The target is a cupin type-2 domain-containing protein.

Target sequence: MEDQVWQPLVTVEGLPLTGGEGRFRLLETAESGLAYLIHYPAGVASPTHAHDHDSIVYVLSGRIRGTVDGVEAELEPGASILHPRGVDHHVEALTDSMWVEFKSPLPRRPPIA

Starting antibody Fv, with VH and VL each numbered sequentially: VH: QVQLVQSGAEVKKPGSSVKVSCKASGGGFNHLPVSWVRQAPGQGLEYLGWIFPNTGRTKYNEKFKGRVTITADKSTSTAYMELSSLRSEDTAVYYCARAGSGGGGKSGRLAYWGQGTMVTVSS VL: DVVMTQSPLSLPVTLGQPASISCRSSQSLVVGYGKNYLYWFQQRPGQSPRRLIYKASNRDSGVPDRFSGSGSGTDFTLKISRVEAEDVGVYYCMQGIQSLRTFGQGTKLEIK

Modelled complex:
Amino acid sequence: MEDQVWQPLVTVEGLPLTGGEGRFRLLETAESGLAYLIHYPAGVASPTHAHDHDSIVYVLSGRIRGTVDGVEAELEPGASILHPRGVDHHVEALTDSMWVEFKSPLPRRPPIA
Amino acid sequence: QVQLVQSGAEVKKPGSSVKVSCKASGGGFNHLPVSWVRQAPGQGLEYLGWIFPNTGRTKYNEKFKGRVTITADKSTSTAYMELSSLRSEDTAVYYCARAGSGGGGKSGRLAYWGQGTMVTVSS
Amino acid sequence: DVVMTQSPLSLPVTLGQPASISCRSSQSLVVGYGKNYLYWFQQRPGQSPRRLIYKASNRDSGVPDRFSGSGSGTDFTLKISRVEAEDVGVYYCMQGIQSLRTFGQGTKLEIK
């Protein structure tokens, strides 16, 4: 089983990252959703996007800046944010950053690759 | 179903302050920014600023910087806009608005609006 | 900083005829892969604004299909294929690429 092996993260919802590549690991999958561990080096960002599932971000290390509906939020370790389904959002690593991302309902296609 | 209900009309004297409330129902208050917009009689829409209740972060239109304060109370799902040093030019209807989430063409910027609060500044 | 300019500012229209409103932005409203962050609102007399169109061309739920949005970059158009009496009001475009939103001046649609 290779679910502890880091994979390159180059797209979110089919859109390429900027500022470099990230890494991810699939942590758990359930009928109702899934969780990833995500790492972005400093300066790596996802483009602004929306999807038909909710995502919950919980920051483990580093510092990220995100937008929700085009308004800015910064998150430190221990902080969390909901990216509600259908709402534009993005994430940028201000420093080398790692977070857990929970997605529900279960995405019909892999949301990251 | 998201609904935004605002406090009632106010009549104020020049130099005083006003605080307008915007109570959200239908869930999701903490997770989406709340915007404030005003409209002077016979005039267009003017954006004042926003608050993101999750973080407490705000940003204000520079025209009103120093006079406008936007706050949120997560326990009551209520946003507030306070405008100080009132002038006759501040006579306007003040609206709160919020993004929507989910499907069906109600997601994104300023999908939901409160009913408006008339603030009249006169001596 | 993004300036939104509407034309015309006053639009008298005969019932049943088409109407067209132009909106121009001082900066491109394209973000990412061709998504245009331009929004249209309708304000009927005495009412709060109501969003009609999001991201330039998508109708909100419950908006009649006689309303359509088009355009890209800096130039956008709202069209009403056949104006009805309930369409009387003021129409605003808005940019959504900056967190401090800005509106056009408004276009007052009246039945003549």
């Amino acid at each position: 089983m290779e679910d502890q092996v880091w994979q390159p993260l180059v797209t979110v919802e089919g859109l390429p990252l900027t500022g470099g590549e990230g890494r991810f690991r699939l942590l758990e999958t359930a009928e109702s959703g899934l969780a990833y561990l995500i790492h972005y080096p400093a300066g790596v960002a996802s483009p602004t996007h929306a999807h038909d599932h909710d995502s919950i971000v919980y920051v483990l290390s580093g510092r990220i800046r995100g937008t929700v509906d085009g308004v800015e939020a910064e998150l430190e370790p221990g902080a969390s944010i909901l990216h509600p389904r259908g709402v534009d959002h993005h994430v940028e690593a201000l420093t080398d950053s790692m977070w857990v991302e929970f997605k529900s309902p279960l995405p019909r296609r892999p949301p990251i690759a | 179903q998201v609904q935004l209900v605002q406090s009632g009309a106010e009549v104020k004297k020049p130099g005083s302050s006003v605080k307008v409330s915007c109570k959200a129902s239908g869930g999701g208050f903490n997770h989406l920014p709340v915007s404030w917009v005003r409209q002077a009689p016979g005039q267009g829409l003017e954006y004042l600023g926003w608050i993101f209740p999750n973080t407490g972060r705000t940003k204000y239109n520079e025209k009103f910087k120093g006079r406008v304060t936007i706050t949120a109370d997560k326990s009551t799902s209520t946003a507030y806009m306070e405008l100080s040093s009132l002038r006759s030019e501040d006579t306007a209807v003040y609206y709160c608005a919020r993004a929507g989430s989910g499907g069906g063409g109600k997601s994104g910027r300023l999908a939901y609006w409160g009913q408006g609060t008339m603030v009249t500044v006169s001596s | 900083d993004v300036v939104m300019t509407q034309s015309p500012l006053s639009l008298p229209v005969t019932l049943g005829q088409p109407a067209s409103i132009s909106c121009r932005s001082s900066q491109s409203l394209v973000v990412g892969y061709g998504k245009n962050y331009l929004y249209w609102f309708q304000q009927r007399p005495g009412q709060s604004p109501r969003r009609l169109i999001y991201k330039a061309s998508n109708r909100d739920s419950g908006v009649p299909d006689r309303f359509s949005g088009s355009g890209s970059g800096t130039d956008f158009t709202l069209k009403i294929s056949r104006v009805e009496a309930e369409d009387v009001g003021v129409y605003y475009c808005m940019q959504g690429i900056q967190s401090l939103r800005t509106f056009g001046q408004g276009t007052k649609l009246e039945i003549k």

Every structure and every effect on binding described here is computed by a model, and none is measured.

Problem: Is the VH R57L variant worse at binding than the starting design, our first reference?

Solution: Yes, it is predicted to be far worse. VH Arg57 forms a salt bridge with target Glu72, and with leucine the model cannot place the antibody reliably. Removing the partner of an acidic side chain is a likely cause.

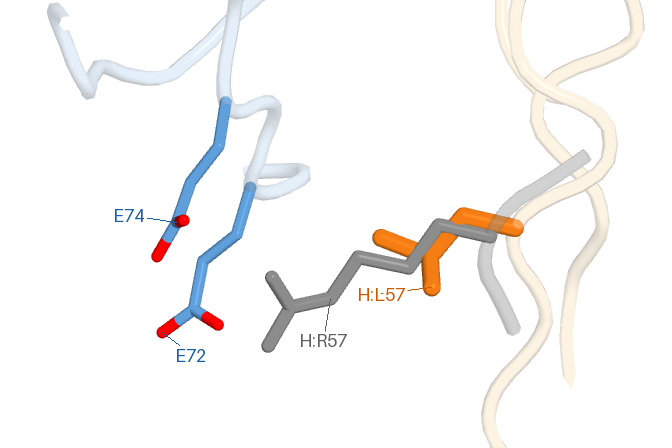
VH R57L near target Glu72 and Glu74, with the old side chain gray, the new one orange and target residues blue. Only one of the repeated predictions is pictured each time, with dashes for its possible hydrogen bonds; the description keeps to bonds found in a majority of the models.

Problem: Does VH H31V do anything to binding at all?

Solution: Yes, it greatly weakens predicted binding. VH His31 rests against target Leu82, while the variant has no dependable binding mode. Valine may be too short to fill that space.

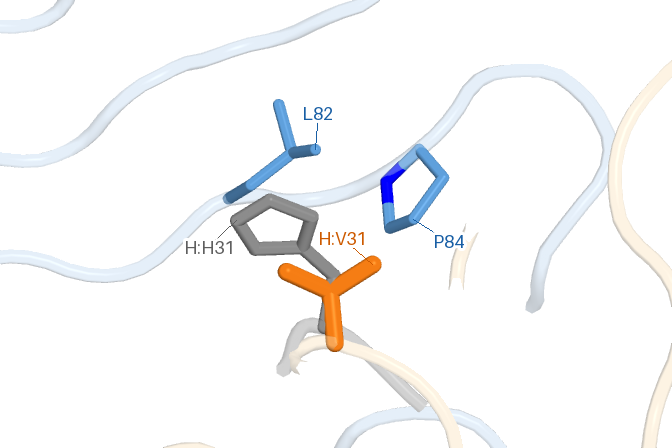
VH H31V near target Leu82 and Pro84.

Problem: Is VH R109N + VL S99T predicted to bind less well than the reference?

Solution: Yes, much weaker binding is predicted. VH Arg109 forms salt bridges with target Asp69 and Asp88, and VL Ser99 meets target Val71. The variant's placement is uncertain. Asparagine cannot supply the positive charge, but this round does not separate the two mutations.

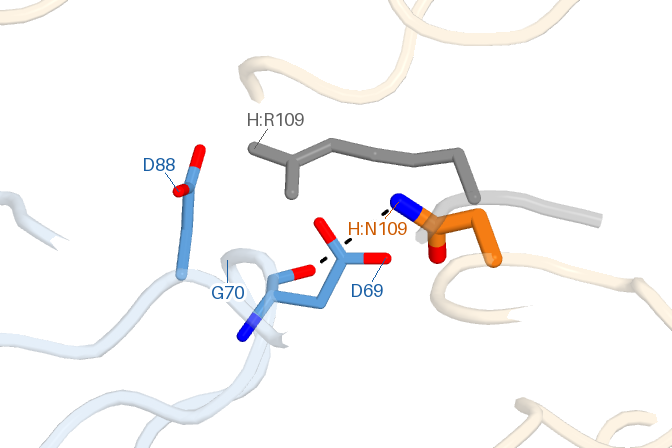
VH R109N near target Asp69, Gly70 and Asp88.

Problem: Would VH F52I hurt the antibody's grip?

Solution: Yes, the modelled grip weakens sharply. VH Phe52 covers target Val68, Ala73 and Ile81, a nonpolar patch on the strands, and no convincing complex emerges with isoleucine. The ring's breadth probably matters as well as its hydrophobicity.

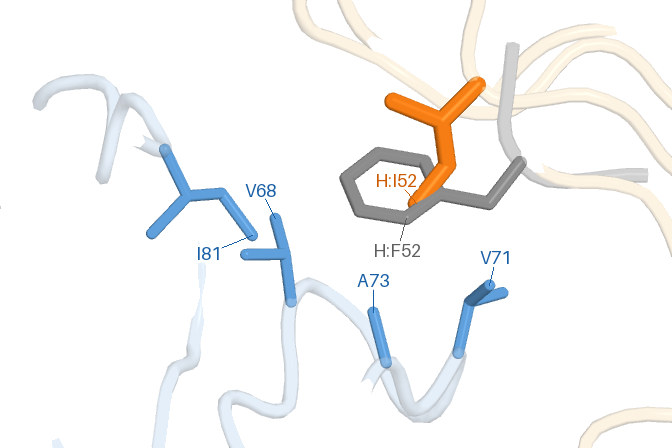
VH F52I near target Val68, Val71, Ala73 and Ile81.

Problem: Is VH R109Y worse at binding than the reference?

Solution: Yes, far worse in the prediction. VH Arg109 pairs with target Asp69 and Asp88, and the tyrosine variant cannot be positioned with confidence. Like asparagine, tyrosine is neutral, which suggests that this acidic site suits a long, positive side chain.

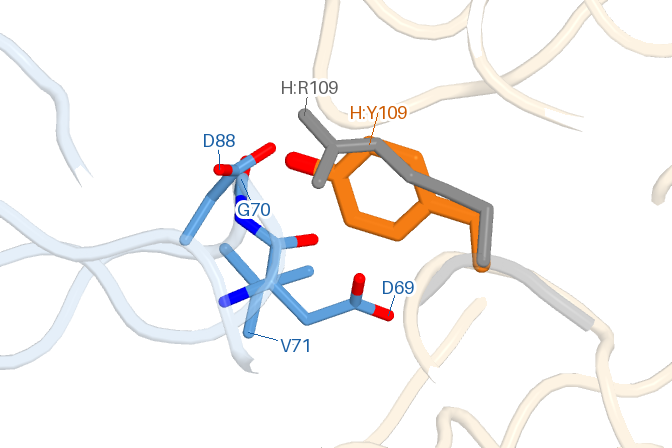
VH R109Y laid onto the reference pose, near target Asp69, Gly70, Val71 and Asp88.

Problem: Does VL Y33L do anything to binding?

Solution: Not really, it is predicted to be neutral, and the reference stays. VL Tyr33 lies against target Leu15 and Pro16, whereas leucine only grazes Leu15. That ring contact seems to contribute little.

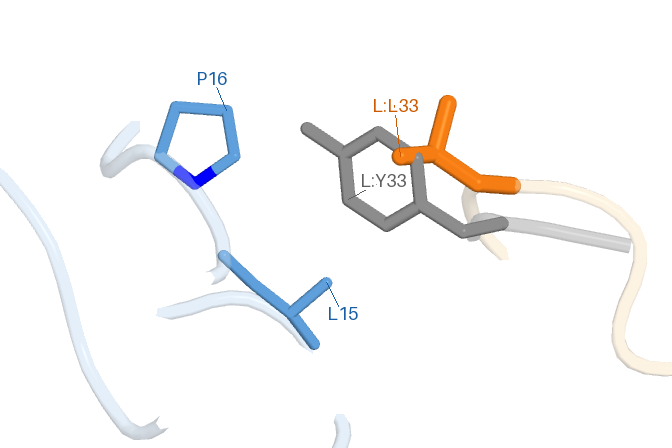
VL Y33L near target Leu15 and Pro16.

Problem: Would VL S99Y be expected to bind less well?

Solution: Yes, far weaker binding is expected. VL Ser99 sits against target Val71, and tyrosine leaves the binding geometry unresolved. Space may be tight, which would also fit the earlier pair containing threonine here.

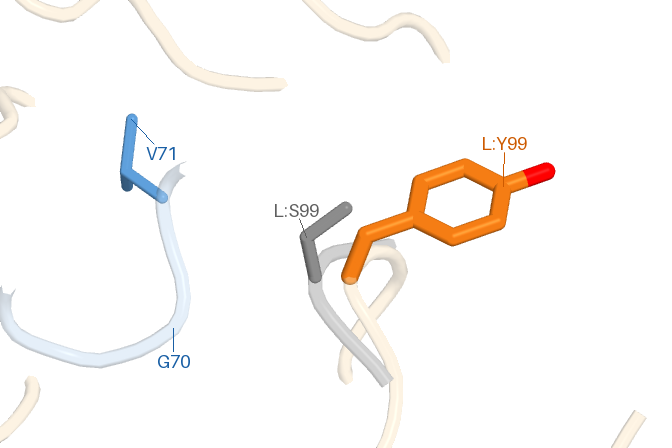
VL S99Y near target Gly70 and Val71.

Problem: Would VH A99G hurt the grip on the target?

Solution: No, it improves the predicted grip, and this variant becomes the reference. VH Ala99 presses on target Asp69, which glycine hardly reaches. VH Leu32 now contacts that aspartate, while VL Arg101 loses its salt bridge to it. Removing a methyl group may let the loops settle more comfortably.

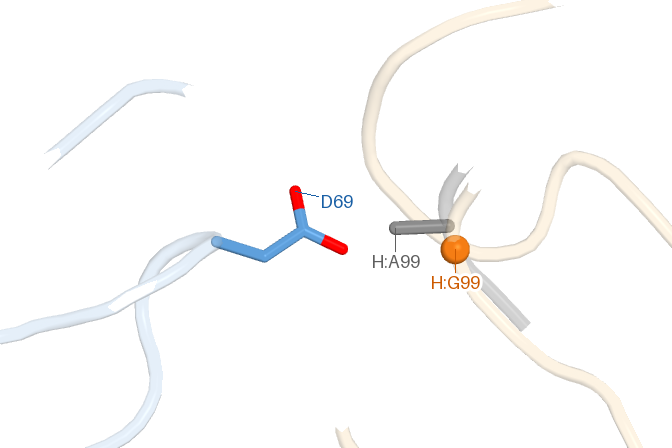
VH A99G beside target Asp69.

Problem: Is VH T55K worse at binding than this new reference?

Solution: Yes, it is computed to be far worse. VH Thr55 brushes target Ala73, while lysine skims Glu74, Leu75 and Ala79. VH Phe52 loses target Ala73 and VH Leu32 loses target Asp69. This lost packing may outweigh new hydrogen bonds to the target backbone at Glu72 and Pro16.

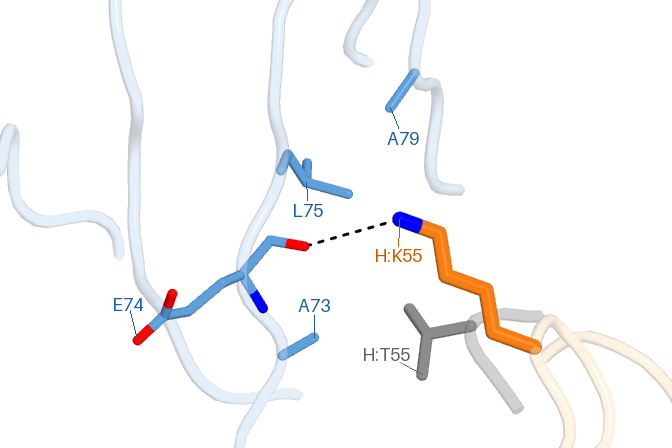
VH T55K near target Ala73, Glu74, Leu75 and Ala79.

Problem: Does VH H31I change binding at all?

Solution: Yes, it weakens modelled binding. Isoleucine meets target Leu82 just as histidine does, so the contacts do not explain the loss. Taken with the valine result, it suggests that a flat, polar ring fits better than a branched aliphatic group.

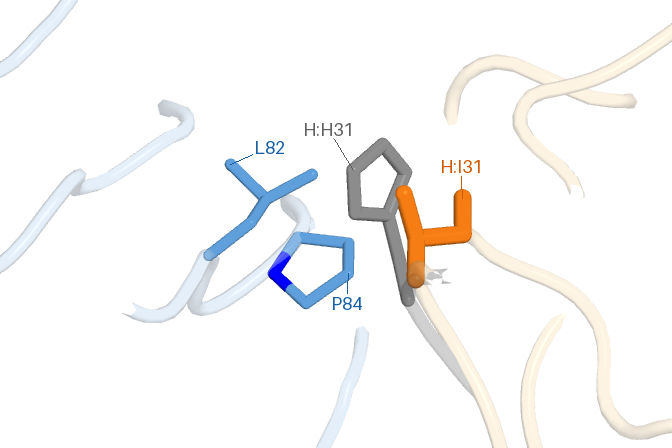
VH H31I near target Leu82 and Pro84.

Problem: Is weaker binding predicted for VL Y33N?

Solution: No, better binding is predicted, and the mutation joins the reference. Tyrosine's contact with target Leu15 and Pro16 gives way to a hydrogen bond with the backbone of target Thr48. Since leucine sheds most of that contact without benefit, the new bond is the likelier source of the gain.

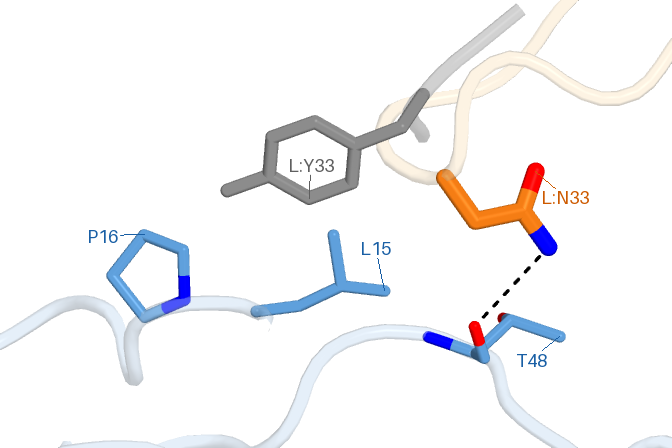
VL Y33N near target Leu15, Pro16 and Thr48.

Problem: Would VL G32N loosen the antibody's hold?

Solution: No, predicted binding holds steady, and the reference is unchanged. Glycine has no lasting contact, while asparagine meets target Pro47 and hydrogen bonds to the Thr48 backbone. However, VH Ser107 loses its bond to target Gly86, so the changes may cancel.

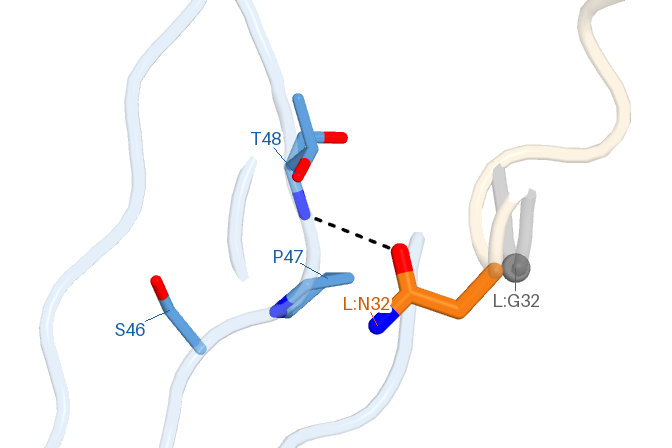
VL G32N near target Ser46, Pro47 and Thr48.

Problem: Is VH G102E + VL R101I worse at binding than the reference?

Solution: No, they are predicted to be comparable, and neither mutation is kept. VH Glu102 retains glycine's backbone bond to target Arg85 and adds packing against Arg85 and Gly86. VL Ile101 gives up arginine's hydrogen bond to the target Asp69 backbone. VH Arg109 gains such a bond but loses its salt bridges. Gains and losses may balance.

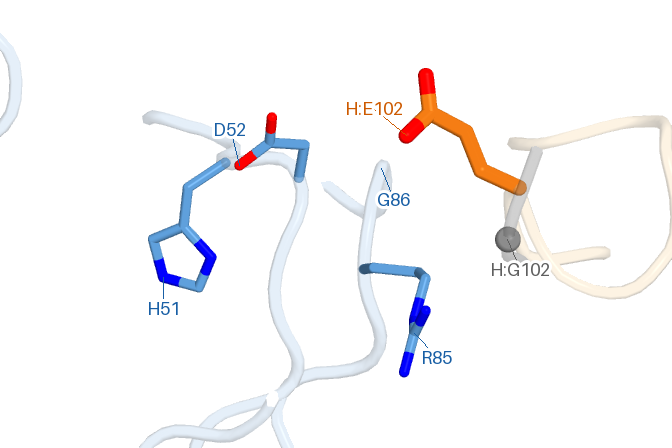
VH G102E near target His51, Asp52, Arg85 and Gly86.

Problem: Does VH P33E + VH F52Y do anything to binding?

Solution: Yes, computed binding falls steeply. VH Pro33 lies against target Asp69 and Val71, and VH Phe52 covers the nonpolar patch. The variant gives no trustworthy arrangement. Glutamate might repel the aspartate, or tyrosine's hydroxyl might crowd the patch, and this round cannot tell us which.

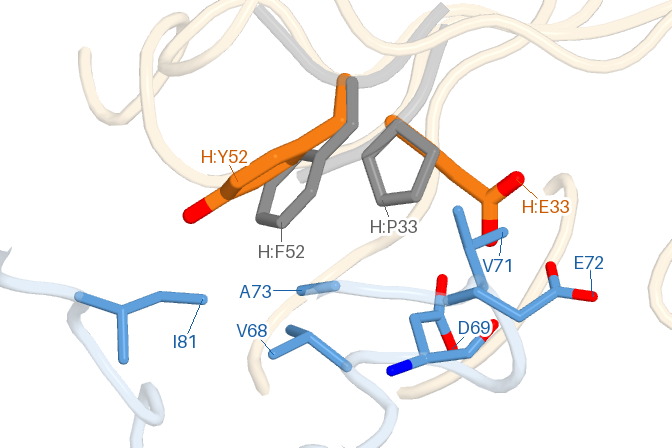
VH P33E + VH F52Y laid onto the reference pose, near target Val68, Asp69, Val71, Glu72, Ala73 and Ile81.

Problem: Would VH G28L + VH S107K be expected to bind less well?

Solution: No, better binding is expected, and both mutations enter the reference. VH Leu28 grazes target Leu82, where glycine has no steady contact. VH Lys107 only brushes target Gly86, giving up serine's hydrogen bond and packing. Target Asp69 also loses its contact with VH Leu32 and its bond to the VH Arg109 backbone. These contacts do not explain the gain, and neither mutation can take the credit alone.

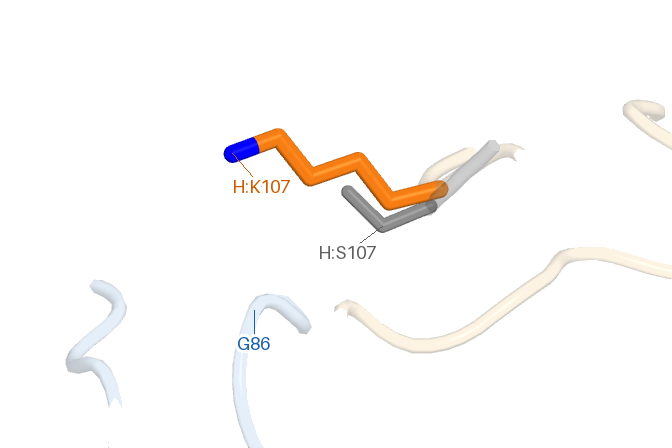
VH S107K beside target Gly86.

Problem: Would VH T55N hurt the grip?

Solution: Yes, it is predicted to weaken binding. VH Thr55 now lightly touches target Ala73, Glu74 and Leu75. Asparagine keeps only the first, and VH Arg57 stops resting on target Glu72. As the lysine result also suggests, threonine may help seat its neighbours.

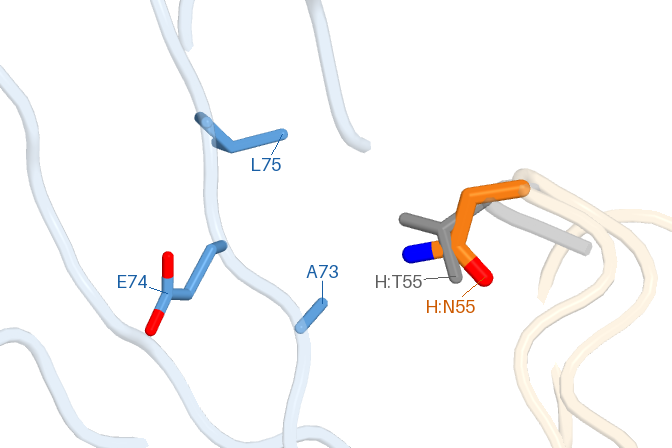
VH T55N near target Ala73, Glu74 and Leu75.

Problem: Is VH L32W worse at binding than the reference?

Solution: Yes, it is modelled as worse. VH Leu32 contacts target Val87, and tryptophan adds Asp69 and Pro84. VH Arg109 regains its backbone bond to target Asp69, but VH Gly102 loses its own to target Arg85. The larger ring may displace CDR-H3, so more contact need not mean a better fit.

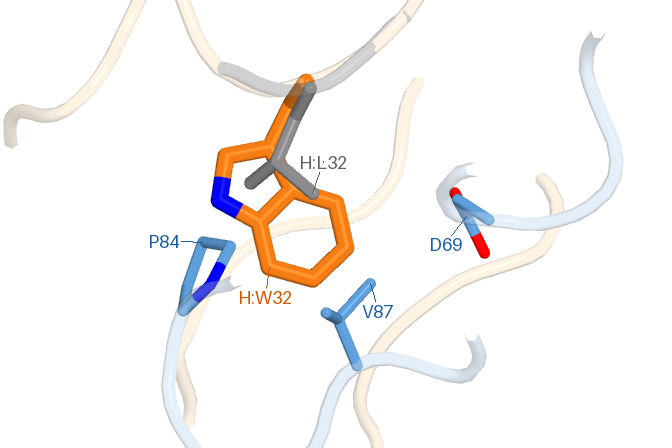
VH L32W near target Asp69, Pro84 and Val87.

The best design overall carries VH G28L + VH A99G + VH S107K + VL Y33N. It is predicted to bind far better than the start, with a confidently modelled interface.

Final sequence: VH: QVQLVQSGAEVKKPGSSVKVSCKASGGLFNHLPVSWVRQAPGQGLEYLGWIFPNTGRTKYNEKFKGRVTITADKSTSTAYMELSSLRSEDTAVYYCARGGSGGGGKKGRLAYWGQGTMVTVSS VL: DVVMTQSPLSLPVTLGQPASISCRSSQSLVVGNGKNYLYWFQQRPGQSPRRLIYKASNRDSGVPDRFSGSGSGTDFTLKISRVEAEDVGVYYCMQGIQSLRTFGQGTKLEIK

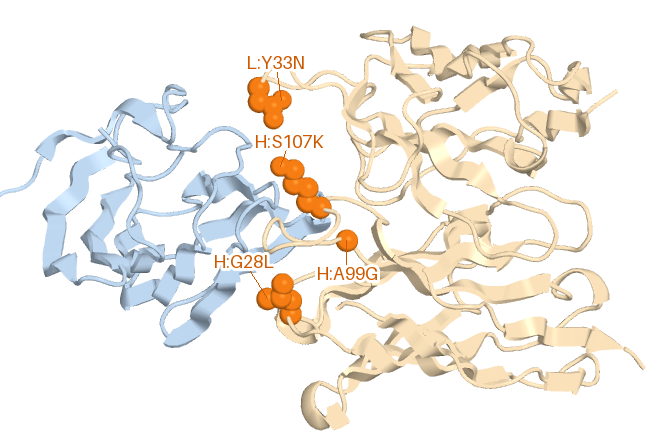
The whole final complex, with the target pale blue, the antibody pale orange and side chains that differ from the start as orange spheres.

What, then, does this target want from a binder? On its strands, the predictions favor nonpolar rings: VH Phe52 over target Val68, Val71, Ala73 and Ile81, with VH Pro33 and VH Trp50 also meeting Val71. Nearby they prefer VH His31 against target Leu82 and VH Leu32 against target Val87.

They favor positive partners for the target's acids: VH Arg109 for Asp69 and Asp88, VL Lys55 for Asp88, and VH Arg57 and VH Lys59 around Glu72, where the lysine makes the final salt bridge. Hydrogen bonds to the target backbone complete the interface, from VL Asn33 to Thr48, VH Asn54 to Ser80 and VH Gly102 to Arg85.

Finally, the predictions favor keeping the small VH Gly99, VH Thr55 and VL Ser99. They argue against neutral replacements for VH Arg57 or VH Arg109, branched aliphatic replacements for VH His31 or VH Phe52, and bulky rings in place of VH Leu32 or VL Ser99.